User: A tryptophan sits in a strand at this site on a bacterial PhnB-like domain-containing protein. How does the starting nanobody meet it?

Target: MTIEFEVEGQKFTALNGGPQFKFTESISFVVNCGTQEEVDYFWDKLTADGGQESQCGWLKDKFGLSWQIVPTVLIDMLHDKDSRKSEHVMQAMLQMQKIDIKKLKAAYAGK

Starting nanobody: EVQLVESGGGLVQAGESLRLSCAASGSILRHFTVGWYRQPPGKQREGVAAIINDGSIEYAESVKGRFAISKANAKNTVYLQMNSLRPEDTAVYYCKVDVFTLEYWGQGTQVTVSS

Computed backbone of the complex, before any changes:
Amino acid sequence: MTIEFEVEGQKFTALNGGPQFKFTESISFVVNCGTQEEVDYFWDKLTADGGQESQCGWLKDKFGLSWQIVPTVLIDMLHDKDSRKSEHVMQAMLQMQKIDIKKLKAAYAGK
Amino acid sequence: EVQLVESGGGLVQAGESLRLSCAASGSILRHFTVGWYRQPPGKQREGVAAIINDGSIEYAESVKGRFAISKANAKNTVYLQMNSLRPEDTAVYYCKVDVFTLEYWGQGTQVTVSS
């Protein structure tokens, strides 16, 4: 189950541990960012004071809560009907911790 | 092209075990939440088990203690070990991977448990 919400003009998506696990307390959040500056801001803010960076845009904050910091352009690129472009973007993203929009755009263009 | 292919289903008797496999294309199982879902005859699809991206594991209450989810990242495969099967476990079993807001589903594998 996913729920979108907005905080301070930023759109977020809440992910439950699965729509069929409604009695679980496991929750993670997706922060949808429009720019690299927003990605960098949330990445730095949420990993501060004992958070942990992880792969593919994932991180854990100091309370152990999981977040994924995602540029909206990545979602658009992965939806591209040209499977070669979407696959190039997927492979580039799989090599990242914090997501880098410039590198995604390069992969999308075949570089 | 993300593809998920389930296998290992079949007809078994109550009390027996089965192991389901879901092979994924690419390395997506390593970094994203992967889970097993099932659709019993005439009922809605329901969650069975999931490995969250941080490695934590969740089970539906009805299968806790009997089923075990695991994955082998080097093989891009997720497994569901189903022990002590009951007739109510009869369903089509699907694997799913959540890549951000994108959901990728397999085609399903039938598990039938006779009394």
């Amino acid at each position: 189950m996913t729920i979108e919400f907005e905080v301070e003009g930023q759109k977020f998506t809440a992910l439950n541990g699965g729509p069929q696990f409604k009695f679980t307390e496991s929750i993670s959040f997706v922060v949808n960012c429009g720019t690299q500056e927003e990605v960098d801001y949330f990445w730095d803010k949420l990993t501060a004071d004992g958070g942990q960076e992880s792969q593919c845009g994932w991180l854990k904050d100091k309370f152990g809560l999981s977040w994924q910091i995602v540029p909206t352009v990545l979602i658009d690129m992965l939806h591209d009907k040209d499977s070669r472009k979407s696959e190039h973007v997927m492979q580039a993203m799989l090599q990242m911790q914090k997501i880098d929009i410039k590198k995604l755009k390069a992969a999308y263009a075949g570089k | 092209e993300v593809q998920l292919v389930e296998s290992g289903g079949g007809l078994v008797q109550a009390g027996e075990s089965l192991r389901l496999s879901c092979a994924a294309s690419g390395s997506i199982l390593r970094h994203f939440t992967v889970g097993w879902y099932r659709q019993p005859p005439g009922k809605q699809r329901e969650g069975v088990a999931a490995i969250i991206n941080d490695g934590s594991i969740e089970y539906a209450e009805s299968v806790k203690g009997r089923f075990a989810i695991s994955k082998a990242n080097a093989k891009n495969t997720v497994y569901l070990q189903m022990n002590s099967l009951r007739p109510e476990d009869t369903a089509v079993y699907y694997c799913k991977v959540d890549v951000f807001t994108l959901e990728y589903w397999g085609q399903g594998t039938q598990v039938t448990v006779s009394s």

Reply: The structures, and every verdict on whether an edit strengthens, weakens or preserves binding, are computed rather than measured. That tryptophan, target W58, touches binder N53 and forms a backbone hydrogen bond with binder H31. In CDR1, F32 lies against target C56 and M93. In CDR3, F100 sits among target Q68, V70, L74, I75, L78, M93 and I99.

User: What does E58->Q/V99->W do to the binder?

Reply: It comes out far behind in the prediction. E58 in CDR2 originally hydrogen-bonds to target T24, and V99 in CDR3 touches target M90. The variant cannot be placed reliably. Tryptophan may be too bulky, but either edit could be responsible.

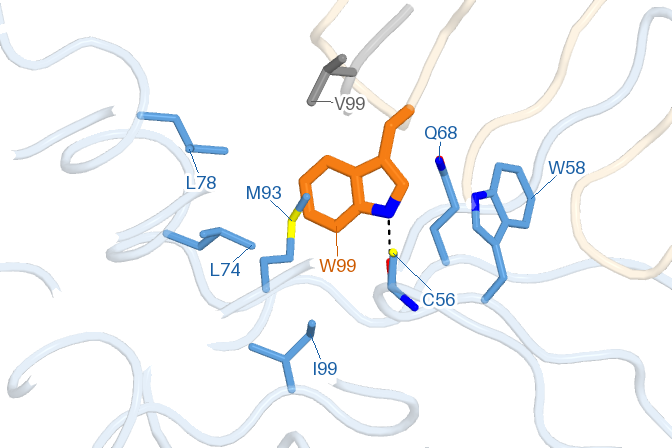
V99->W near target W58, L78 and M93, with the old side chain gray, the new one orange and target residues blue. In every panel, a dashed line is a polar contact in that particular model; the text goes by what most predictions agree on, which may be fewer bonds.

User: And I52->F/S56->T, in CDR2?

Reply: Predicted affinity increases, making this the current lead. Neither original residue has a lasting target contact. The larger F52 reaches target G17, while T56 stays free. Binder E58 also meets target F21, though it nears the like-charged E25. Added surface contact may explain the gain.

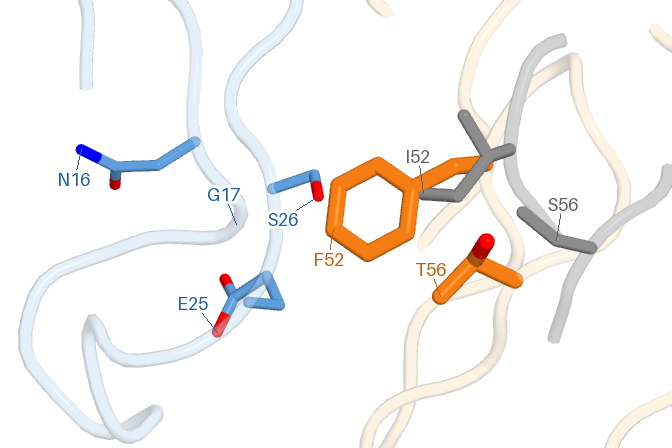
I52->F/S56->T beside target G17, E25 and S26.

User: What about F32->N/D54->Y?

Reply: This is a much poorer predicted binder, with no dependable placement. It removes the ring against target C56 and M93, along with the CDR2 aspartate that pairs with target K60. Either loss could matter.

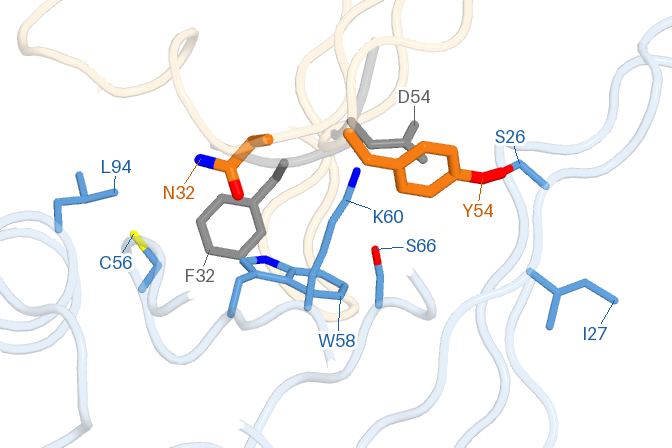
F32->N/D54->Y with target C56, W58 and K60.

User: How does N53->I/L102->T fare?

Reply: Predicted affinity decreases sharply. I53 still touches target W58. In CDR3, however, T102 trades leucine's contacts with target I75, L78 and H79 for a hydrogen bond to H79, probably a poor exchange on a largely nonpolar patch. Binder I28 also loses target M90.

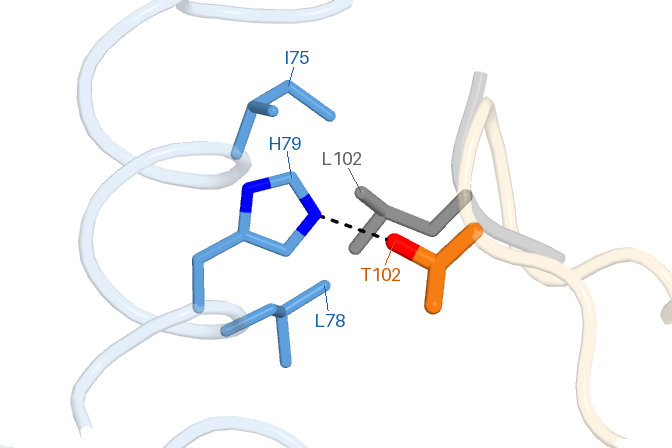
L102->T beside target I75, L78 and H79.

User: And T101->F/L102->R, in CDR3?

Reply: The pair is predicted to be very harmful. In the current lead, T101 touches target T13, and L102 covers that same patch. Arginine's charge may suit it badly, but the variant has no trustworthy structure to show this.

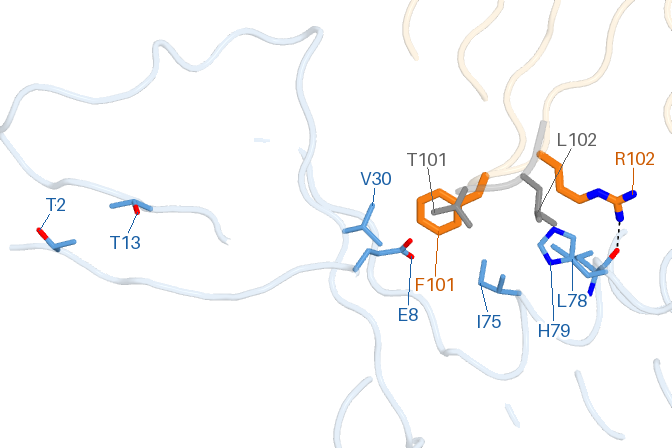
T101->F/L102->R near target T13, I75, L78 and H79.

User: What happens with I28->L/L102->I?

Reply: It comes out ahead in the prediction and becomes the current lead. L28 in CDR1 keeps target M90, and I102 keeps target I75, L78 and H79. Binder F100 regains target I99, while binder E58 loses target F21. Both edits preserve hydrophobic character, so a subtly better fit is plausible.

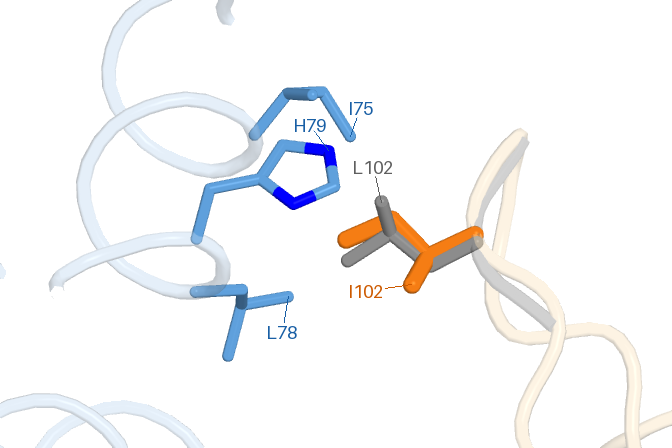
L102->I against target I75, L78 and H79.

User: How about F32->M/N53->R?

Reply: Predicted affinity is about unchanged, so the current lead stays. M32 retains target C56 and M93. R53 keeps target W58, adding a salt bridge to E25 and a hydrogen bond to S54. Losses may offset this: binder H31 gives up its bond to W58, and F100 its contact with target I99.

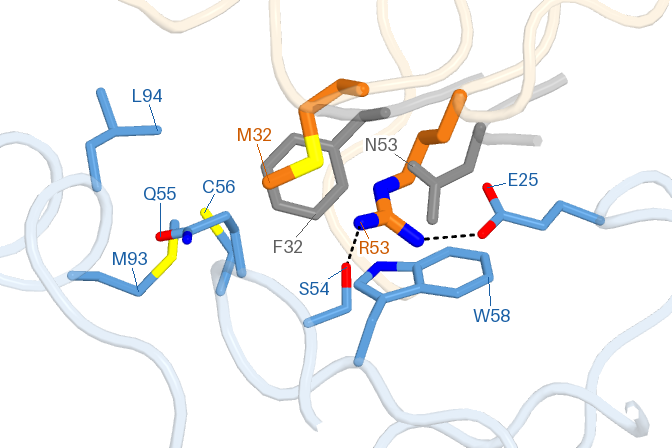
F32->M/N53->R with target E25, S54, W58 and M93.

User: And F32->Y/T56->V?

Reply: A far weaker binder is expected, and its position is uncertain. T56 only grazes target S26, whereas F32 rests against target C56 and M93. Tyrosine's hydroxyl may be unwelcome there, though its effect is not isolated.

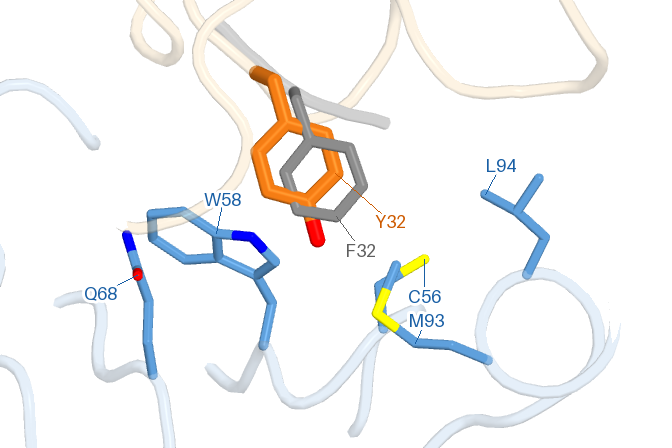
F32->Y near target C56, W58 and M93.

User: What does F52->A/N53->R do?

Reply: It gives a better predicted binder, and both edits enter the current lead. F52, by now against target S26, becomes an alanine that just brushes E25 and S26. R53 again adds bonds to target E25 and S54 while lying along W58. Framework V2 gains target M90, and F100 loses target I99. Arginine's reach and charge seem suitable, but the credit belongs to the pair.

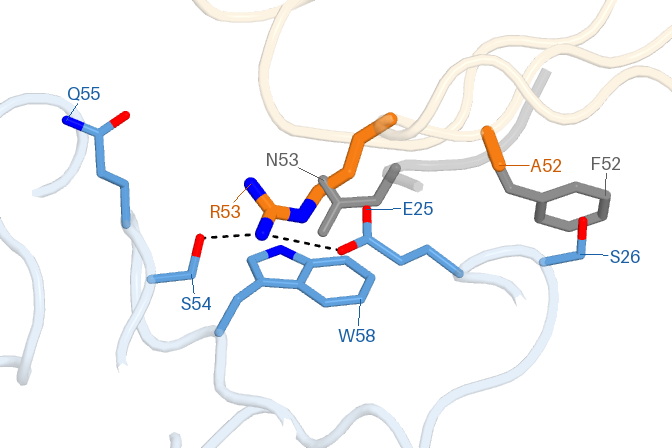
F52->A/N53->R with target E25, S26, S54 and W58.

User: And F100->V/I102->L?

Reply: This variant comes out behind in the prediction. L102 keeps isoleucine's partners. V100 retains target V70 and I75 and gains V30, but loses Q68, L74, L78 and M93, suggesting that valine underfills the pocket. Binder H31 also loses its bond to target W58.

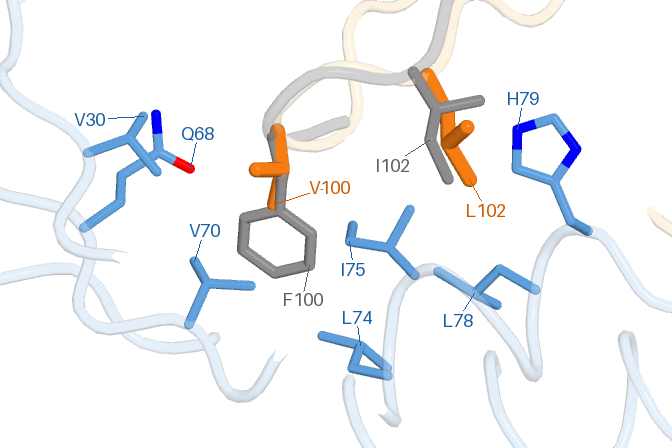
F100->V/I102->L among target V30, V70, I75 and L78.

User: What about L28->T/R53->T?

Reply: Predicted affinity decreases greatly, and the nanobody shifts. T28 leaves target M90 and only skims L94. T53 keeps target W58 but loses the bonds to E25 and S54. New contacts with target F21 and T24 apparently fail to compensate.

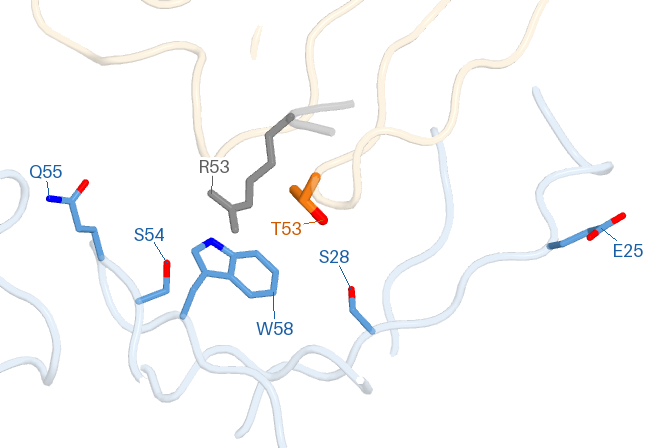
R53->T beside target E25, S54 and W58.

User: How does H31->K/F100->P fare?

Reply: It falls far behind in the prediction, with no credible bound arrangement. H31 in CDR1 normally lies against target Q55 and C56, and F100 fills the hydrophobic pocket. Proline could leave that pocket empty and distort CDR3, and lysine may contribute too.

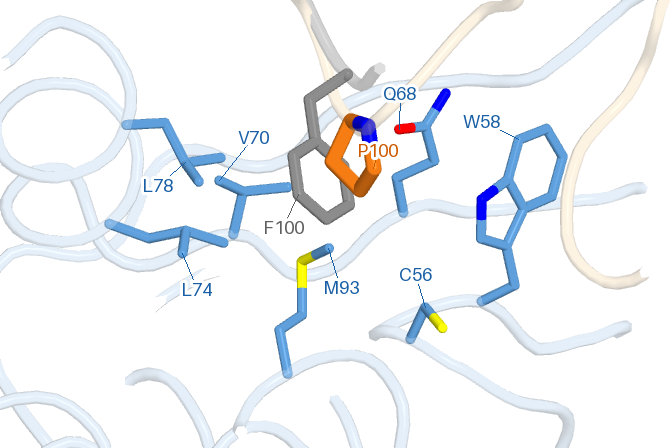
F100->P near target V70, L74, L78 and M93.

User: And R53->K/I102->Q?

Reply: This is expected to be a much weaker binder. K53 reproduces arginine's contacts. Q102 hydrogen-bonds to target H79 but loses L78, and binder V99 and Y104 both leave target M90. That points tentatively to the polar glutamine.

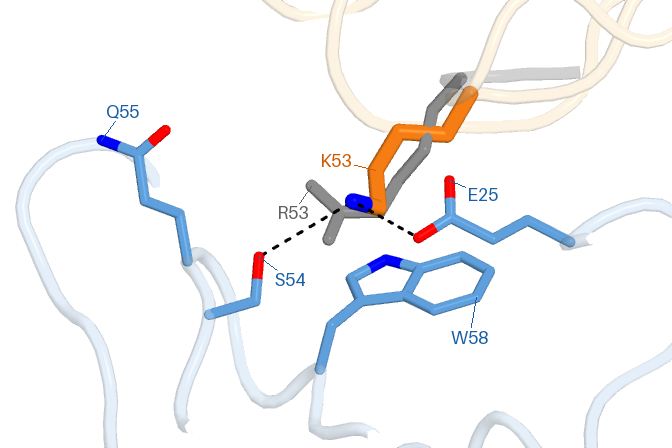
R53->K with target E25, S54 and W58.

User: What happens with D54->G/T56->N?

Reply: The pair is predicted to be harmful. In the current lead, D54 rests against target E25 and forms hydrogen bonds with it involving the backbone, despite their like charges. Glycine hardly reaches E25, while N56 keeps threonine's contact with target T24. The lost bonds are a likely cause.

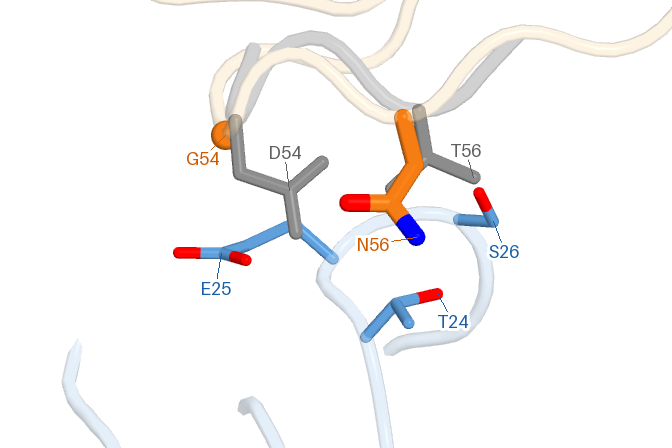
D54->G/T56->N beside target T24, E25 and S26.

User: How about S27->L/D54->Q?

Reply: It is a far poorer predicted binder. Position 27 in CDR1 only brushes target L94 either way. Q54 touches target E25 without aspartate's hydrogen bonds. Binder V2 and L28 also lose target M90, and F32 trades target M93 for L94, so the damage may be widespread.

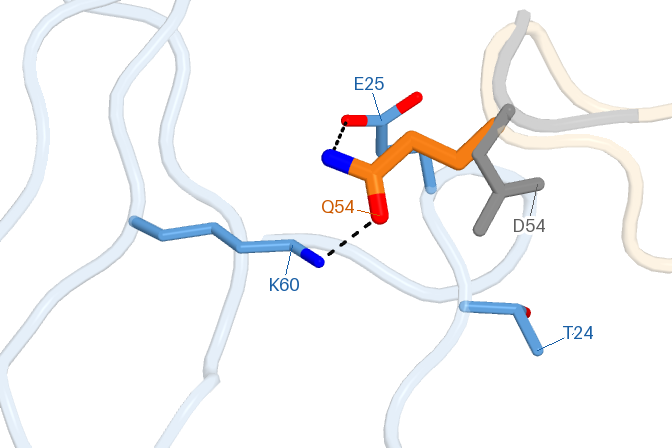
D54->Q near target T24, E25 and K60.

User: And D54->R/T56->H?

Reply: Predicted affinity decreases steeply. R54 loses the bonds to target E25 and approaches the positively charged K60. H56 touches target E25 instead of T24, and binder R53 loses its salt bridge. Repulsion and disruption around E25 could both contribute.

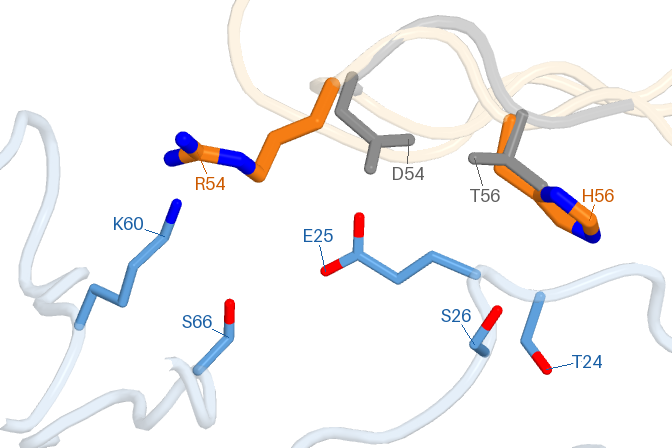
D54->R/T56->H with target T24, E25 and K60.

User: Which design is best overall?

Reply: The current lead, carrying I28->L/I52->A/N53->R/S56->T/L102->I, comes out far ahead of the start in the prediction. Its interface is modelled with moderate confidence.

Final nanobody: EVQLVESGGGLVQAGESLRLSCAASGSLLRHFTVGWYRQPPGKQREGVAAIARDGTIEYAESVKGRFAISKANAKNTVYLQMNSLRPEDTAVYYCKVDVFTIEYWGQGTQVTVSS

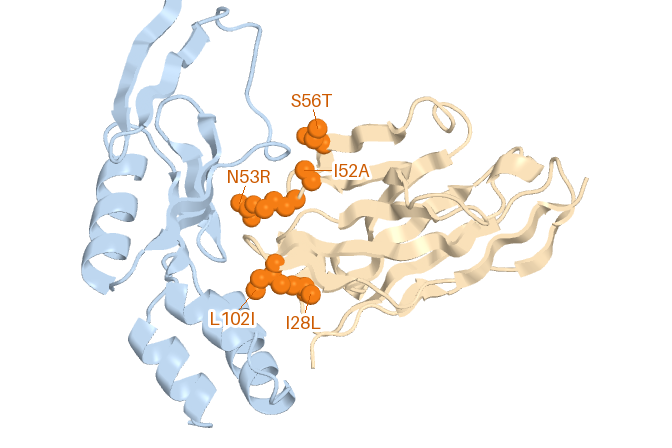
The final complex, with the target pale blue, the binder pale orange and side chains that differ from the start as orange spheres.

User: What does this target want from a binder?

Reply: Because the edits come in pairs, preferences at single positions are inferences. The predictions favor hydrophobic side chains against the target's helices: a large ring at binder position 100, isoleucine or perhaps leucine at 102, and aliphatic residues at 28 and 99 around target M90. Beside target C56, they favor H31 and a nonpolar residue at 32, where phenylalanine is retained and methionine seems tolerable.

In CDR2, they favor a long, positive side chain at 53 that spans target W58, E25 and S54, paired with a small residue at 52, and aspartate at 54 for its hydrogen bonds. They argue against polar or charged residues at 102, polar groups at 32, a bulky ring at 99, shrinking F100 and replacing D54.